A tyrosine stands on a helix of the target, with a glycine and a threonine close by and two phenylalanines along the same stretch of surface. This site belongs to a 4-vinyl reductase (4VR) domain-containing protein from a Candidatus Bathyarchaeota archaeon, and an 82-residue minibinder faces it with its first and third helices. Every structure and binding outcome described here is computed rather than measured.

Target sequence: MGGRVSRGGEDWVLLNLESFKALLLGVWEVFSSGAYTILLFAGQRMGGRLVEYLREKGLEGEEALARGLAGFLTETGWGRFEVEFREPLTFKVYDFALYRDAGRGKWKHCALIKGIISGFFSALWGKVSCLETQCILEGDECCEFKVQRKG

Starting binder: MTPEKALKYMREVSSSASEVFIAEDTGNPEEPVKKAKKKLKKVLKIAKKDDDGDEEAKQALLDFIEAATNLLIDNGFLEEND

Here is the predicted structure of the unmutated complex.
Amino acid sequence: MGGRVSRGGEDWVLLNLESFKALLLGVWEVFSSGAYTILLFAGQRMGGRLVEYLREKGLEGEEALARGLAGFLTETGWGRFEVEFREPLTFKVYDFALYRDAGRGKWKHCALIKGIISGFFSALWGKVSCLETQCILEGDECCEFKVQRKG
Amino acid sequence: MTPEKALKYMREVSSSASEVFIAEDTGNPEEPVKKAKKKLKKVLKIAKKDDDGDEEAKQALLDFIEAATNLLIDNGFLEEND
């Protein structure tokens, strides 16, 4: 039975890490530093969709949804996510998959995660500020994102 | 407008927007926002005046400029009448 991966009535696509890295590198090669914006925007679309997905799984309320996002990304292999549900809402990503294995290159793939987080909370709260305050590529232990409502 | 030229301008526009989002992380978006606004206006003017070549490439660039502008508006860096 080929060509389809289903879990819980949902279709999934499996990519090995190298293929996913190659996809992103292709975007960086075409747009250079502009790819940061492209990945941020793509992430925002993904994050917005994940709100509805988690609600369909029965999660309700801001804290459950925030922890659900971290759990989803951890369980699907992006890295180990931790949530500090306080002001400002803080996400930390350890062992980020895209920076694993030789951390070559200067490309901030974390724009994609920043986008996912900001898109998720934009769908919940309206306009938000999502700031990356630590980055593995800059020598930090984790990538860290702080989220607040704007206005 | 050729496909190669349109891509060049798309790179310039998206790079300007990237600088805004990166600078916001350190609390210093004001100068990048000013530069991005200038770049968007300049590239839009160039795209609208270019009547030579591939109409699909021209329209793609116009659509890209609009998308980048809306992204900056939606994130609070530009106003809708900027």
């Amino acid at each position: 039975m080929g060509g389809r991966v289903s879990r819980g009535g949902e279709d999934w696509v499996l990519l090995n890490l190298e293929s996913f890295k190659a996809l992103l590198l292709g975007v960086w090669e075409v747009f250079s530093s502009g790819a940061y914006t492209i990945l941020l925007f793509a992430g925002q679309r993904m994050g917005g969709r994940l709100v509805e997905y988690l609600r369909e799984k029965g999660l309700e309320g801001e804290e459950a949804l925030a922890r659900g996002l971290a759990g989803f990304l951890t369980e699907t292999g992006w890295g180990r996510f931790e949530v500090e549900f306080r002001e400002p809402l803080t996400f930390k990503v350890y062992d980020f998959a895209l920076y694993r294995d030789a951390g070559r290159g200067k490309w901030k793939h974390c724009a994609l995660i920043k986008g996912i987080i900001s898109g998720f909370f934009s769908a919940l709260w309206g306009k938000v500020s999502c700031l990356e305050t630590q980055c593995i590529l800059e020598g930090d232990e984790c990538c860290e994102f702080k989220v607040q409502r704007k206005g | 407008m050729t496909p190669e030229k349109a891509l060049k301008y798309m790179r310039e526009v998206s790079s300007s927007a990237s600088e805004v989002f990166i600078a916001e992380d350190t609390g210093n978006p004001e100068e990048p926002v000013k530069k991005a606004k200038k770049k968007l206006k300049k590239v839009l003017k160039i795209a609208k005046k270019d009547d030579d070549g591939d109409e699909e490439a021209k329209q793609a660039l116009l659509d890209f400029i609009e998308a980048a502008t809306n992204l900056l508006i939606d994130n609070g860096f530009l106003e809708e009448n900027d």

Each candidate makes one or more substitutions in the template, the best binder so far, and is compared with it.

## Candidate 1: Leu62Ile

Q: In what direction, if any, would Leu62Ile move predicted binding?

A: It stays about level, and the template is unchanged. Binder position 62, in the third helix, makes no steady target contact with either residue, so exchanging these similar hydrophobic side chains probably matters little to the interface.

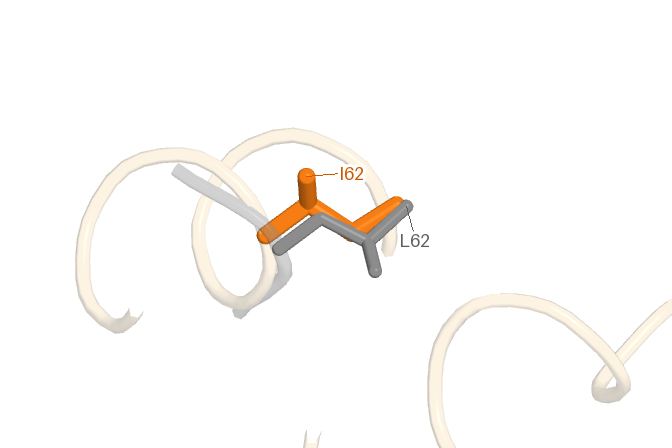
Leu62Ile, with the old side chain gray and the new one orange; target residues, blue in these close-ups, are too distant to appear here. Here and below, any dashes link polar atoms that lie close in one sampled model; some don't hold up in repeat predictions, and the text doesn't count them.

## Candidate 2: Asp25Trp

Q: Could Asp25Trp cost the binder some of its predicted grip?

A: Yes, the modelled grip loosens. In the first helix, Asp25 forms a salt bridge with target Lys114. It also rests against target Glu132, despite their like charges, and hydrogen-bonds to its backbone. The candidate cannot be placed reliably, but a bulky, neutral tryptophan could not keep the salt bridge, which may explain the loss.

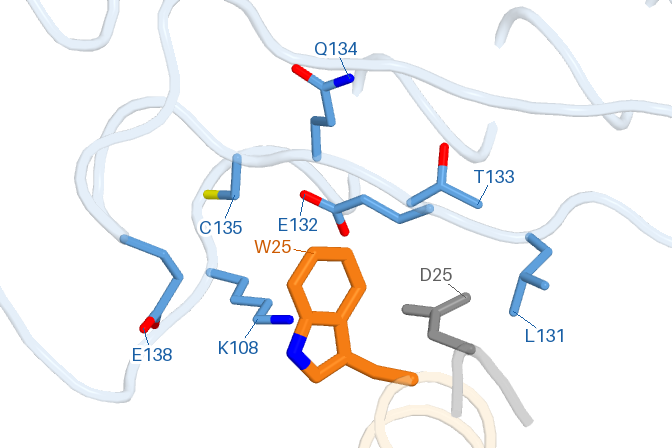
Asp25Trp near target Leu131, Glu132 and Thr133.

## Candidate 3: Ser14Ala, Asn28Lys and Glu56Asp

Q: Does predicted binding rise after Ser14Ala, Asn28Lys and Glu56Asp?

A: No, it falls. Ser14, in the first helix, lies against target Gly34 and hydrogen-bonds through its backbone to Thr37. The binder's loop residue Asn28 and third-helix Glu56 have no steady target contacts. The candidate's position is uncertain, and no single substitution can be blamed.

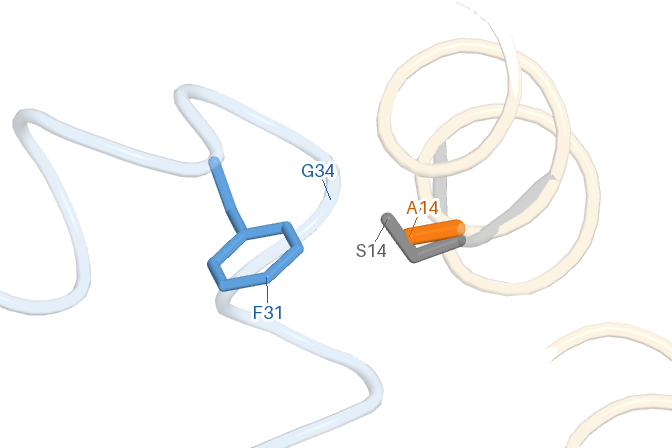
Ser14Ala beside target Phe31 and Gly34.

## Candidate 4: Ala17Gly, Ile22Pro and Glu24Pro

Q: Which way, if any, would Ala17Gly, Ile22Pro and Glu24Pro move predicted binding?

A: Sharply downward. These first-helix residues all meet the target: Ala17 at Thr37, Ile22 at Tyr36, and Glu24 at Leu131 and, through a salt bridge, Lys150. No dependable complex emerges. Glycine loosens helices and proline interrupts their hydrogen bonding, so together they may disrupt the binder's main contact surface.

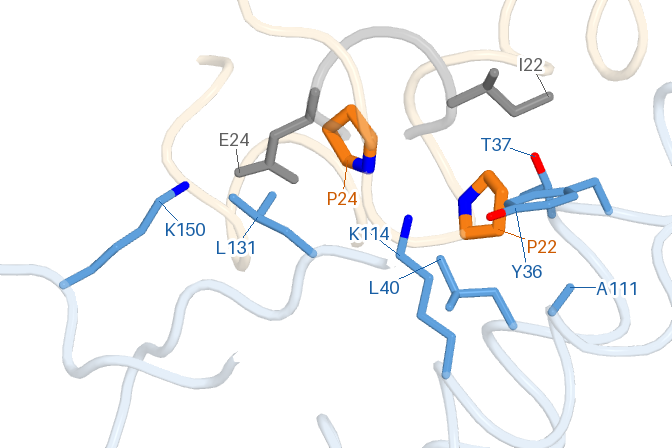
Glu24Pro and Ile22Pro, laid onto the earlier design's pose, near target Tyr36, Leu131 and Lys150.

## Candidate 5: Arg11Val

Q: Could Arg11Val weaken the binder's modelled hold?

A: No, the predicted hold is much as before, and the template stays. Arg11, in the first helix, hydrogen-bonds to the backbone of target Val30 and leans on Phe31. Valine gives up the bond but keeps the Phe31 contact, suggesting that the bond is dispensable.

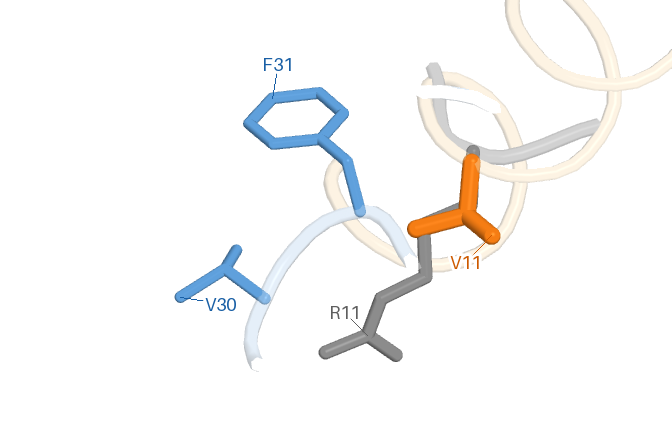
Arg11Val beside target Val30 and Phe31.

## Candidate 6: Glu19Asp, Leu40Ala and Phe77Leu

Q: Does computed binding rise after Glu19Asp, Leu40Ala and Phe77Leu?

A: Yes, it rises, and this candidate becomes the template. Binder positions 19 and 40, in the first and second helices, have no steady target contact before or after. In the loop, Leu77 grazes target Lys150, which Phe77 did not steadily reach, and the backbone of binder Ile73 gains a hydrogen bond to target Lys127. This end of the binder may settle better, though the credit belongs to the substitutions as a group.

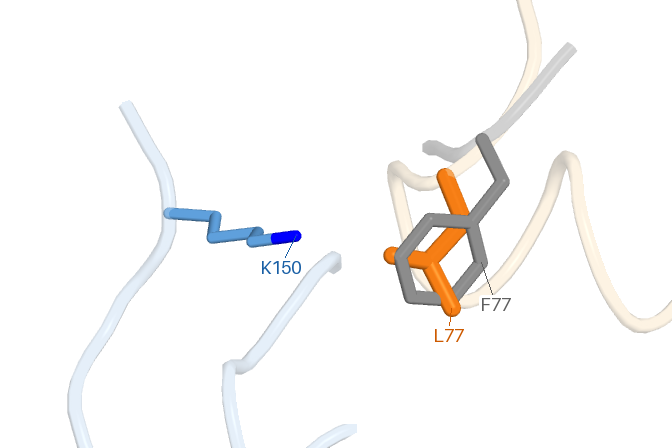
Phe77Leu near target Lys150.

## Candidate 7: Arg11Pro

Q: In what direction, if any, would Arg11Pro shift expected binding?

A: Far downward. Arg11 meets target Val30 and Phe31, whereas the proline candidate finds no trustworthy placement. Since valine is tolerated here, the likely cause is proline's distortion of the helix more than the loss of arginine.

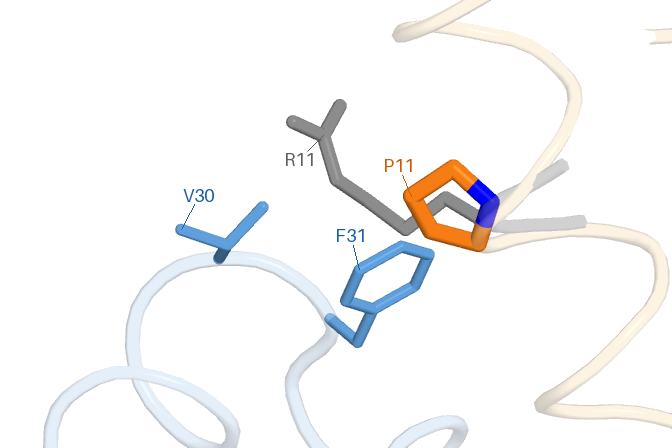
Arg11Pro beside target Val30 and Phe31.

## Candidate 8: Ser15Asn

Q: Could Ser15Asn cost the binder some of its computed grip?

A: Yes, the predicted grip loosens. At this first-helix position, both serine and asparagine hydrogen-bond to target Ser33 and the backbone of Gly34, so the local contacts do not explain the drop. Farther away, binder Ile73 loses its bond to target Lys127, perhaps because the larger side chain shifts the binder.

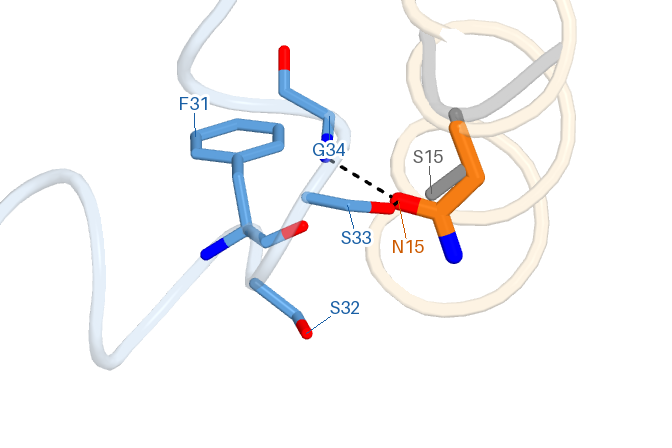
Ser15Asn near target Ser33 and Gly34.

## Candidate 9: Ser18Tyr

Q: Does predicted binding rise after Ser18Tyr?

A: No, it falls steeply. Ser18, in the first helix, nestles against target Tyr36 and hydrogen-bonds with Thr37 and the backbone of Ser33. With tyrosine, the model cannot seat the binder convincingly. Serine's short hydroxyl suits such a close approach between helices, where an aromatic ring probably has no room.

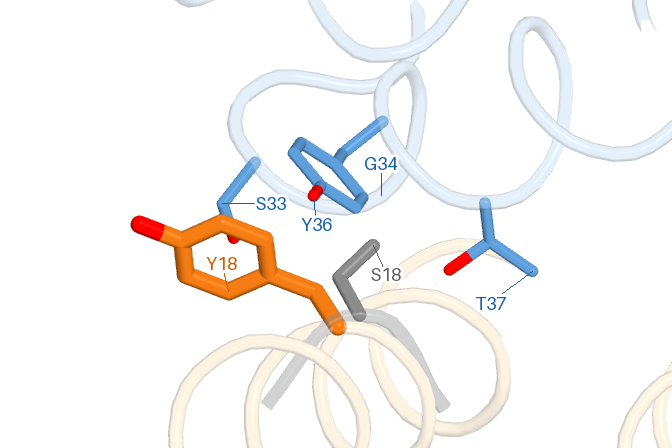
Ser18Tyr among target Ser33, Gly34, Tyr36 and Thr37.

## Candidate 10: Leu77Gln

Q: Which way, if any, would Leu77Gln move modelled binding?

A: Downward. The light touch of loop residue Leu77 on target Lys150 disappears with glutamine. So do the salt bridge from binder Glu24 to Lys150 and the hydrogen bonds from binder Ser15 and Ile73 to target Gly34 and Lys127. Leucine may help position this region in a way that polar glutamine cannot.

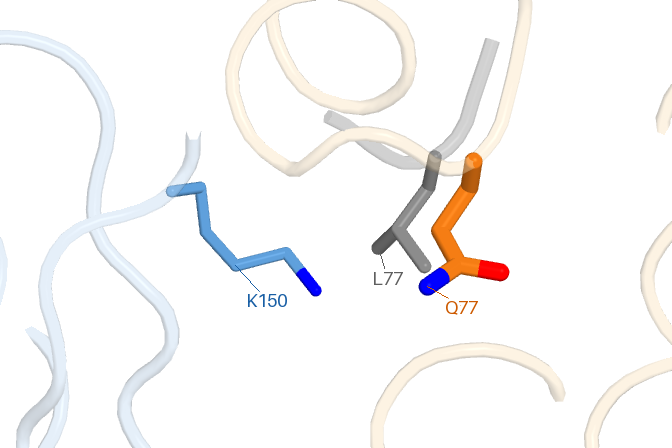
Leu77Gln near target Lys150.

## Candidate 11: Ser18Arg, Ile73Val and Asp74Phe

Q: Could Ser18Arg, Ile73Val and Asp74Phe loosen the predicted grip?

A: Yes, it loosens greatly in the model. Ser18 sits closely against target Ser33, Tyr36 and Thr37, while in the third helix Ile73 bonds through its backbone to target Lys127 and Asp74 brushes that lysine. The new arrangement is unresolved. Crowding by arginine would fit the tyrosine result at position 18, but the other substitutions may contribute.

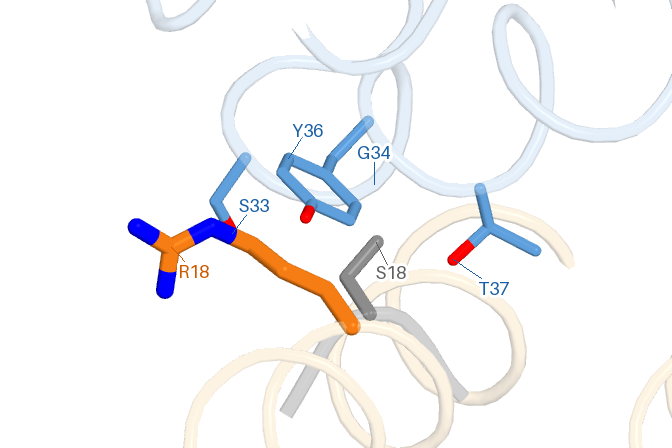
Ser18Arg among target Ser33, Gly34, Tyr36 and Thr37.

## Candidate 12: Phe21Tyr, Gly76Asp and Leu77Tyr

Q: Does expected binding rise after Phe21Tyr, Gly76Asp and Leu77Tyr?

A: No, it drops a long way. Phe21, in the first helix, rests on target Tyr36 and Leu40, and its backbone bonds to Lys114. In the loop, Gly76 makes a backbone hydrogen bond to target Lys150, which Leu77 skims. The candidate has no reliable placement. A hydroxyl in a hydrophobic contact or extra bulk in the loop could each be responsible.

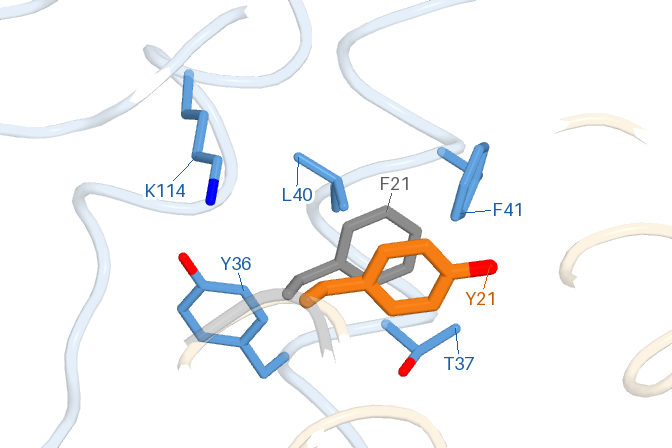
Phe21Tyr near target Tyr36, Leu40 and Lys114.

## Candidate 13: Ala68Gln

Q: In what direction, if any, would Ala68Gln move predicted binding?

A: Upward, making this the new template. Ala68, in the third helix, has no steady target contact, but the longer glutamine reaches target Thr37 with a hydrogen bond, a plausible source of the gain. The first helix adjusts too: Ser18 gains a bond to the backbone of target Gly34 as Ser15 loses its own, and Phe21 now touches Thr37 while Ser14 and Ala17 let go of it.

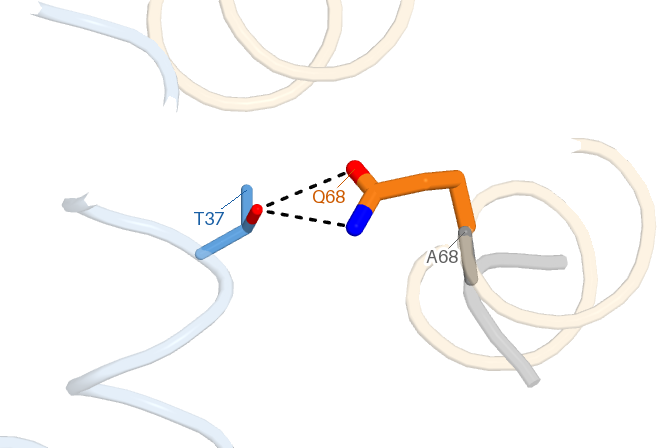
Ala68Gln beside target Thr37.

## Candidate 14: Ala67Gln

Q: Could Ala67Gln cost the binder some of its modelled grip?

A: No, the predicted grip tightens, and the substitution joins the template. Ala67, in the third helix, has no steady target contact, while glutamine just reaches target Phe41. The backbone bond from binder Ile73 to target Lys127, which seems to come and go, also shows up here. These modest changes only partly explain the gain.

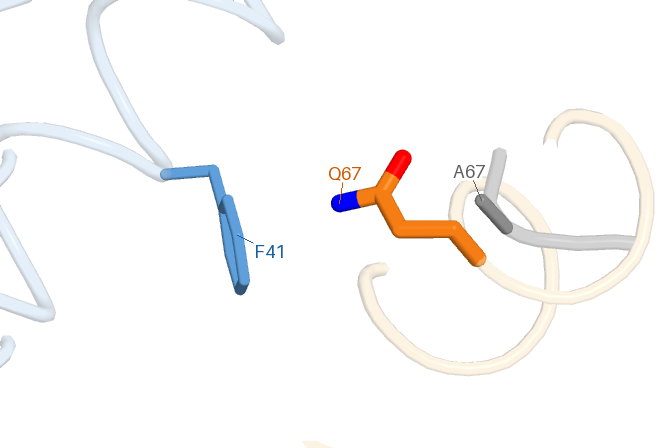
Ala67Gln near target Phe41.

## Candidate 15: Ser14Ala

Q: Does computed binding rise after Ser14Ala alone?

A: No, it stays about flat, and the template is kept. Alanine lies against target Gly34 just as serine does, so the hydroxyl appears unnecessary. This hints that the other substitutions account for the loss in candidate 3, although the template has since changed.

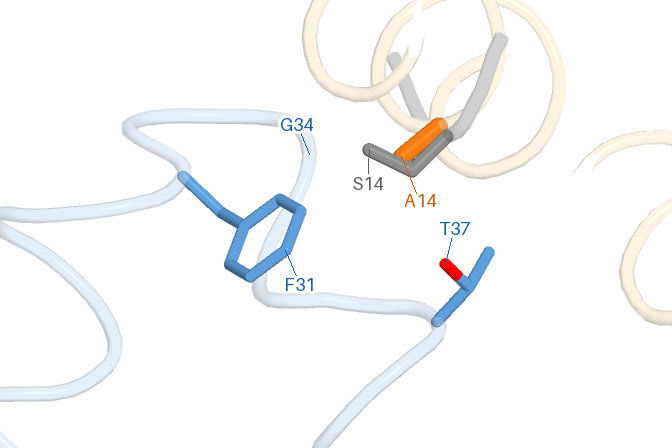
Ser14Ala near target Phe31, Gly34 and Thr37.

## Candidate 16: Arg11Asn, Phe21Tyr and Ile22Val

Q: Which way, if any, would Arg11Asn, Phe21Tyr and Ile22Val move expected binding?

A: Steeply downward. Yet each first-helix replacement keeps its predecessor's target partners: Asn11 meets Val30 and Phe31, Tyr21 meets Tyr36, Thr37, Leu40 and Lys114, and Val22 meets Tyr36. Binder Gln68 even adds packing against Thr37, so the contacts leave the drop unexplained. Both candidates containing Phe21Tyr fare badly, which casts suspicion on its hydroxyl, but neither isolates it.

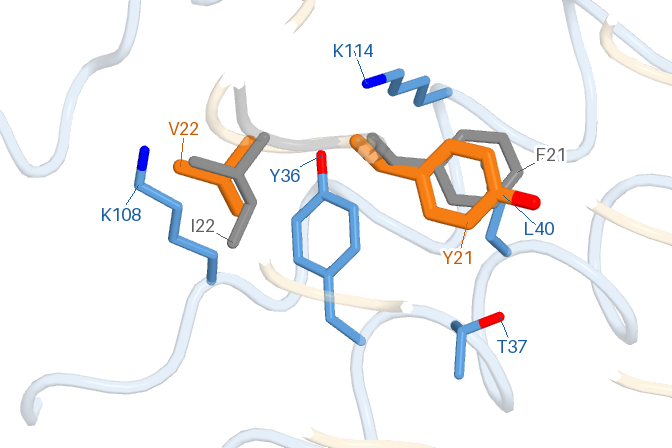
Phe21Tyr and Ile22Val near target Tyr36, Thr37, Leu40 and Lys114.

## Candidate 17: Phe64Val

Q: Could Phe64Val weaken the binder's predicted hold?

A: Yes, the modelled hold weakens greatly. Phe64 extends from the third helix to target Phe31 and Ile38, and valine keeps neither contact. Binder Ser15 regains its bond to the backbone of target Gly34, but that apparently cannot replace a large ring covering a hydrophobic patch.

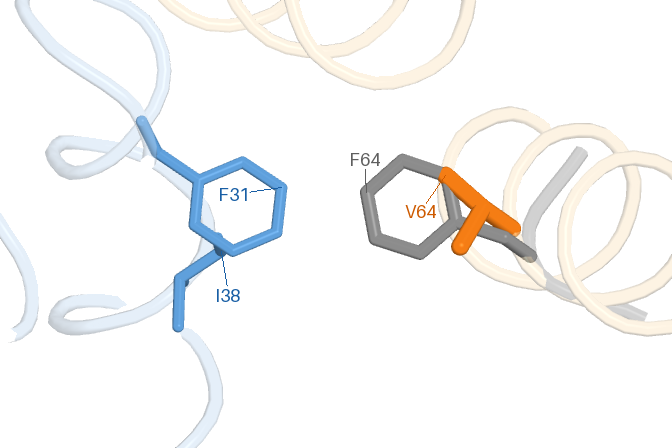
Phe64Val near target Phe31 and Ile38.

## What the target wants

The best design is candidate 14, which carries Glu19Asp, Leu40Ala, Ala67Gln, Ala68Gln and Phe77Leu. Its interface is modelled with confidence, and its predicted binding is far better than the starting binder's.

Final binder: MTPEKALKYMREVSSSASDVFIAEDTGNPEEPVKKAKKKAKKVLKIAKKDDDGDEEAKQALLDFIEQQTNLLIDNGLLEEND

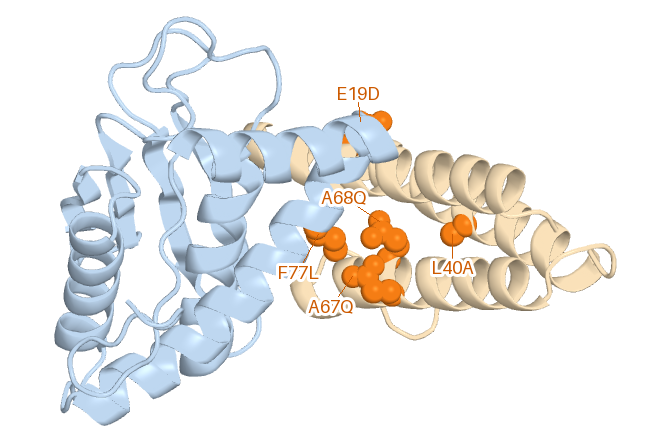
The final complex, with the target pale blue, the binder pale orange and the side chains that differ from the start as orange spheres.

The predictions favor an unbroken first helix with small side chains where it approaches target Ser33 to Thr37: serine at binder positions 15 and 18, and serine or alanine at 14. They favor a large hydrophobic residue at 64, where phenylalanine covers target Phe31 and Ile38, and more tentatively the retention of Phe21 and Ile22 against target Tyr36. Binder Leu7 and Leu71 add hydrophobic contacts, though neither is varied, and position 11 accepts arginine or valine.

Among polar contacts, the predictions favor aspartate at binder position 25 opposite target Lys114, and glutamines at 68 and 67 reaching target Thr37 and Phe41. Near target Lys150, the best design keeps the Glu24 salt bridge and backbone bonds from Asn75 and Gly76, with leucine preferred to glutamine at 77. The changes they discourage most clearly are proline in the first helix, bulk at position 18, tryptophan at 25 and a smaller side chain at 64.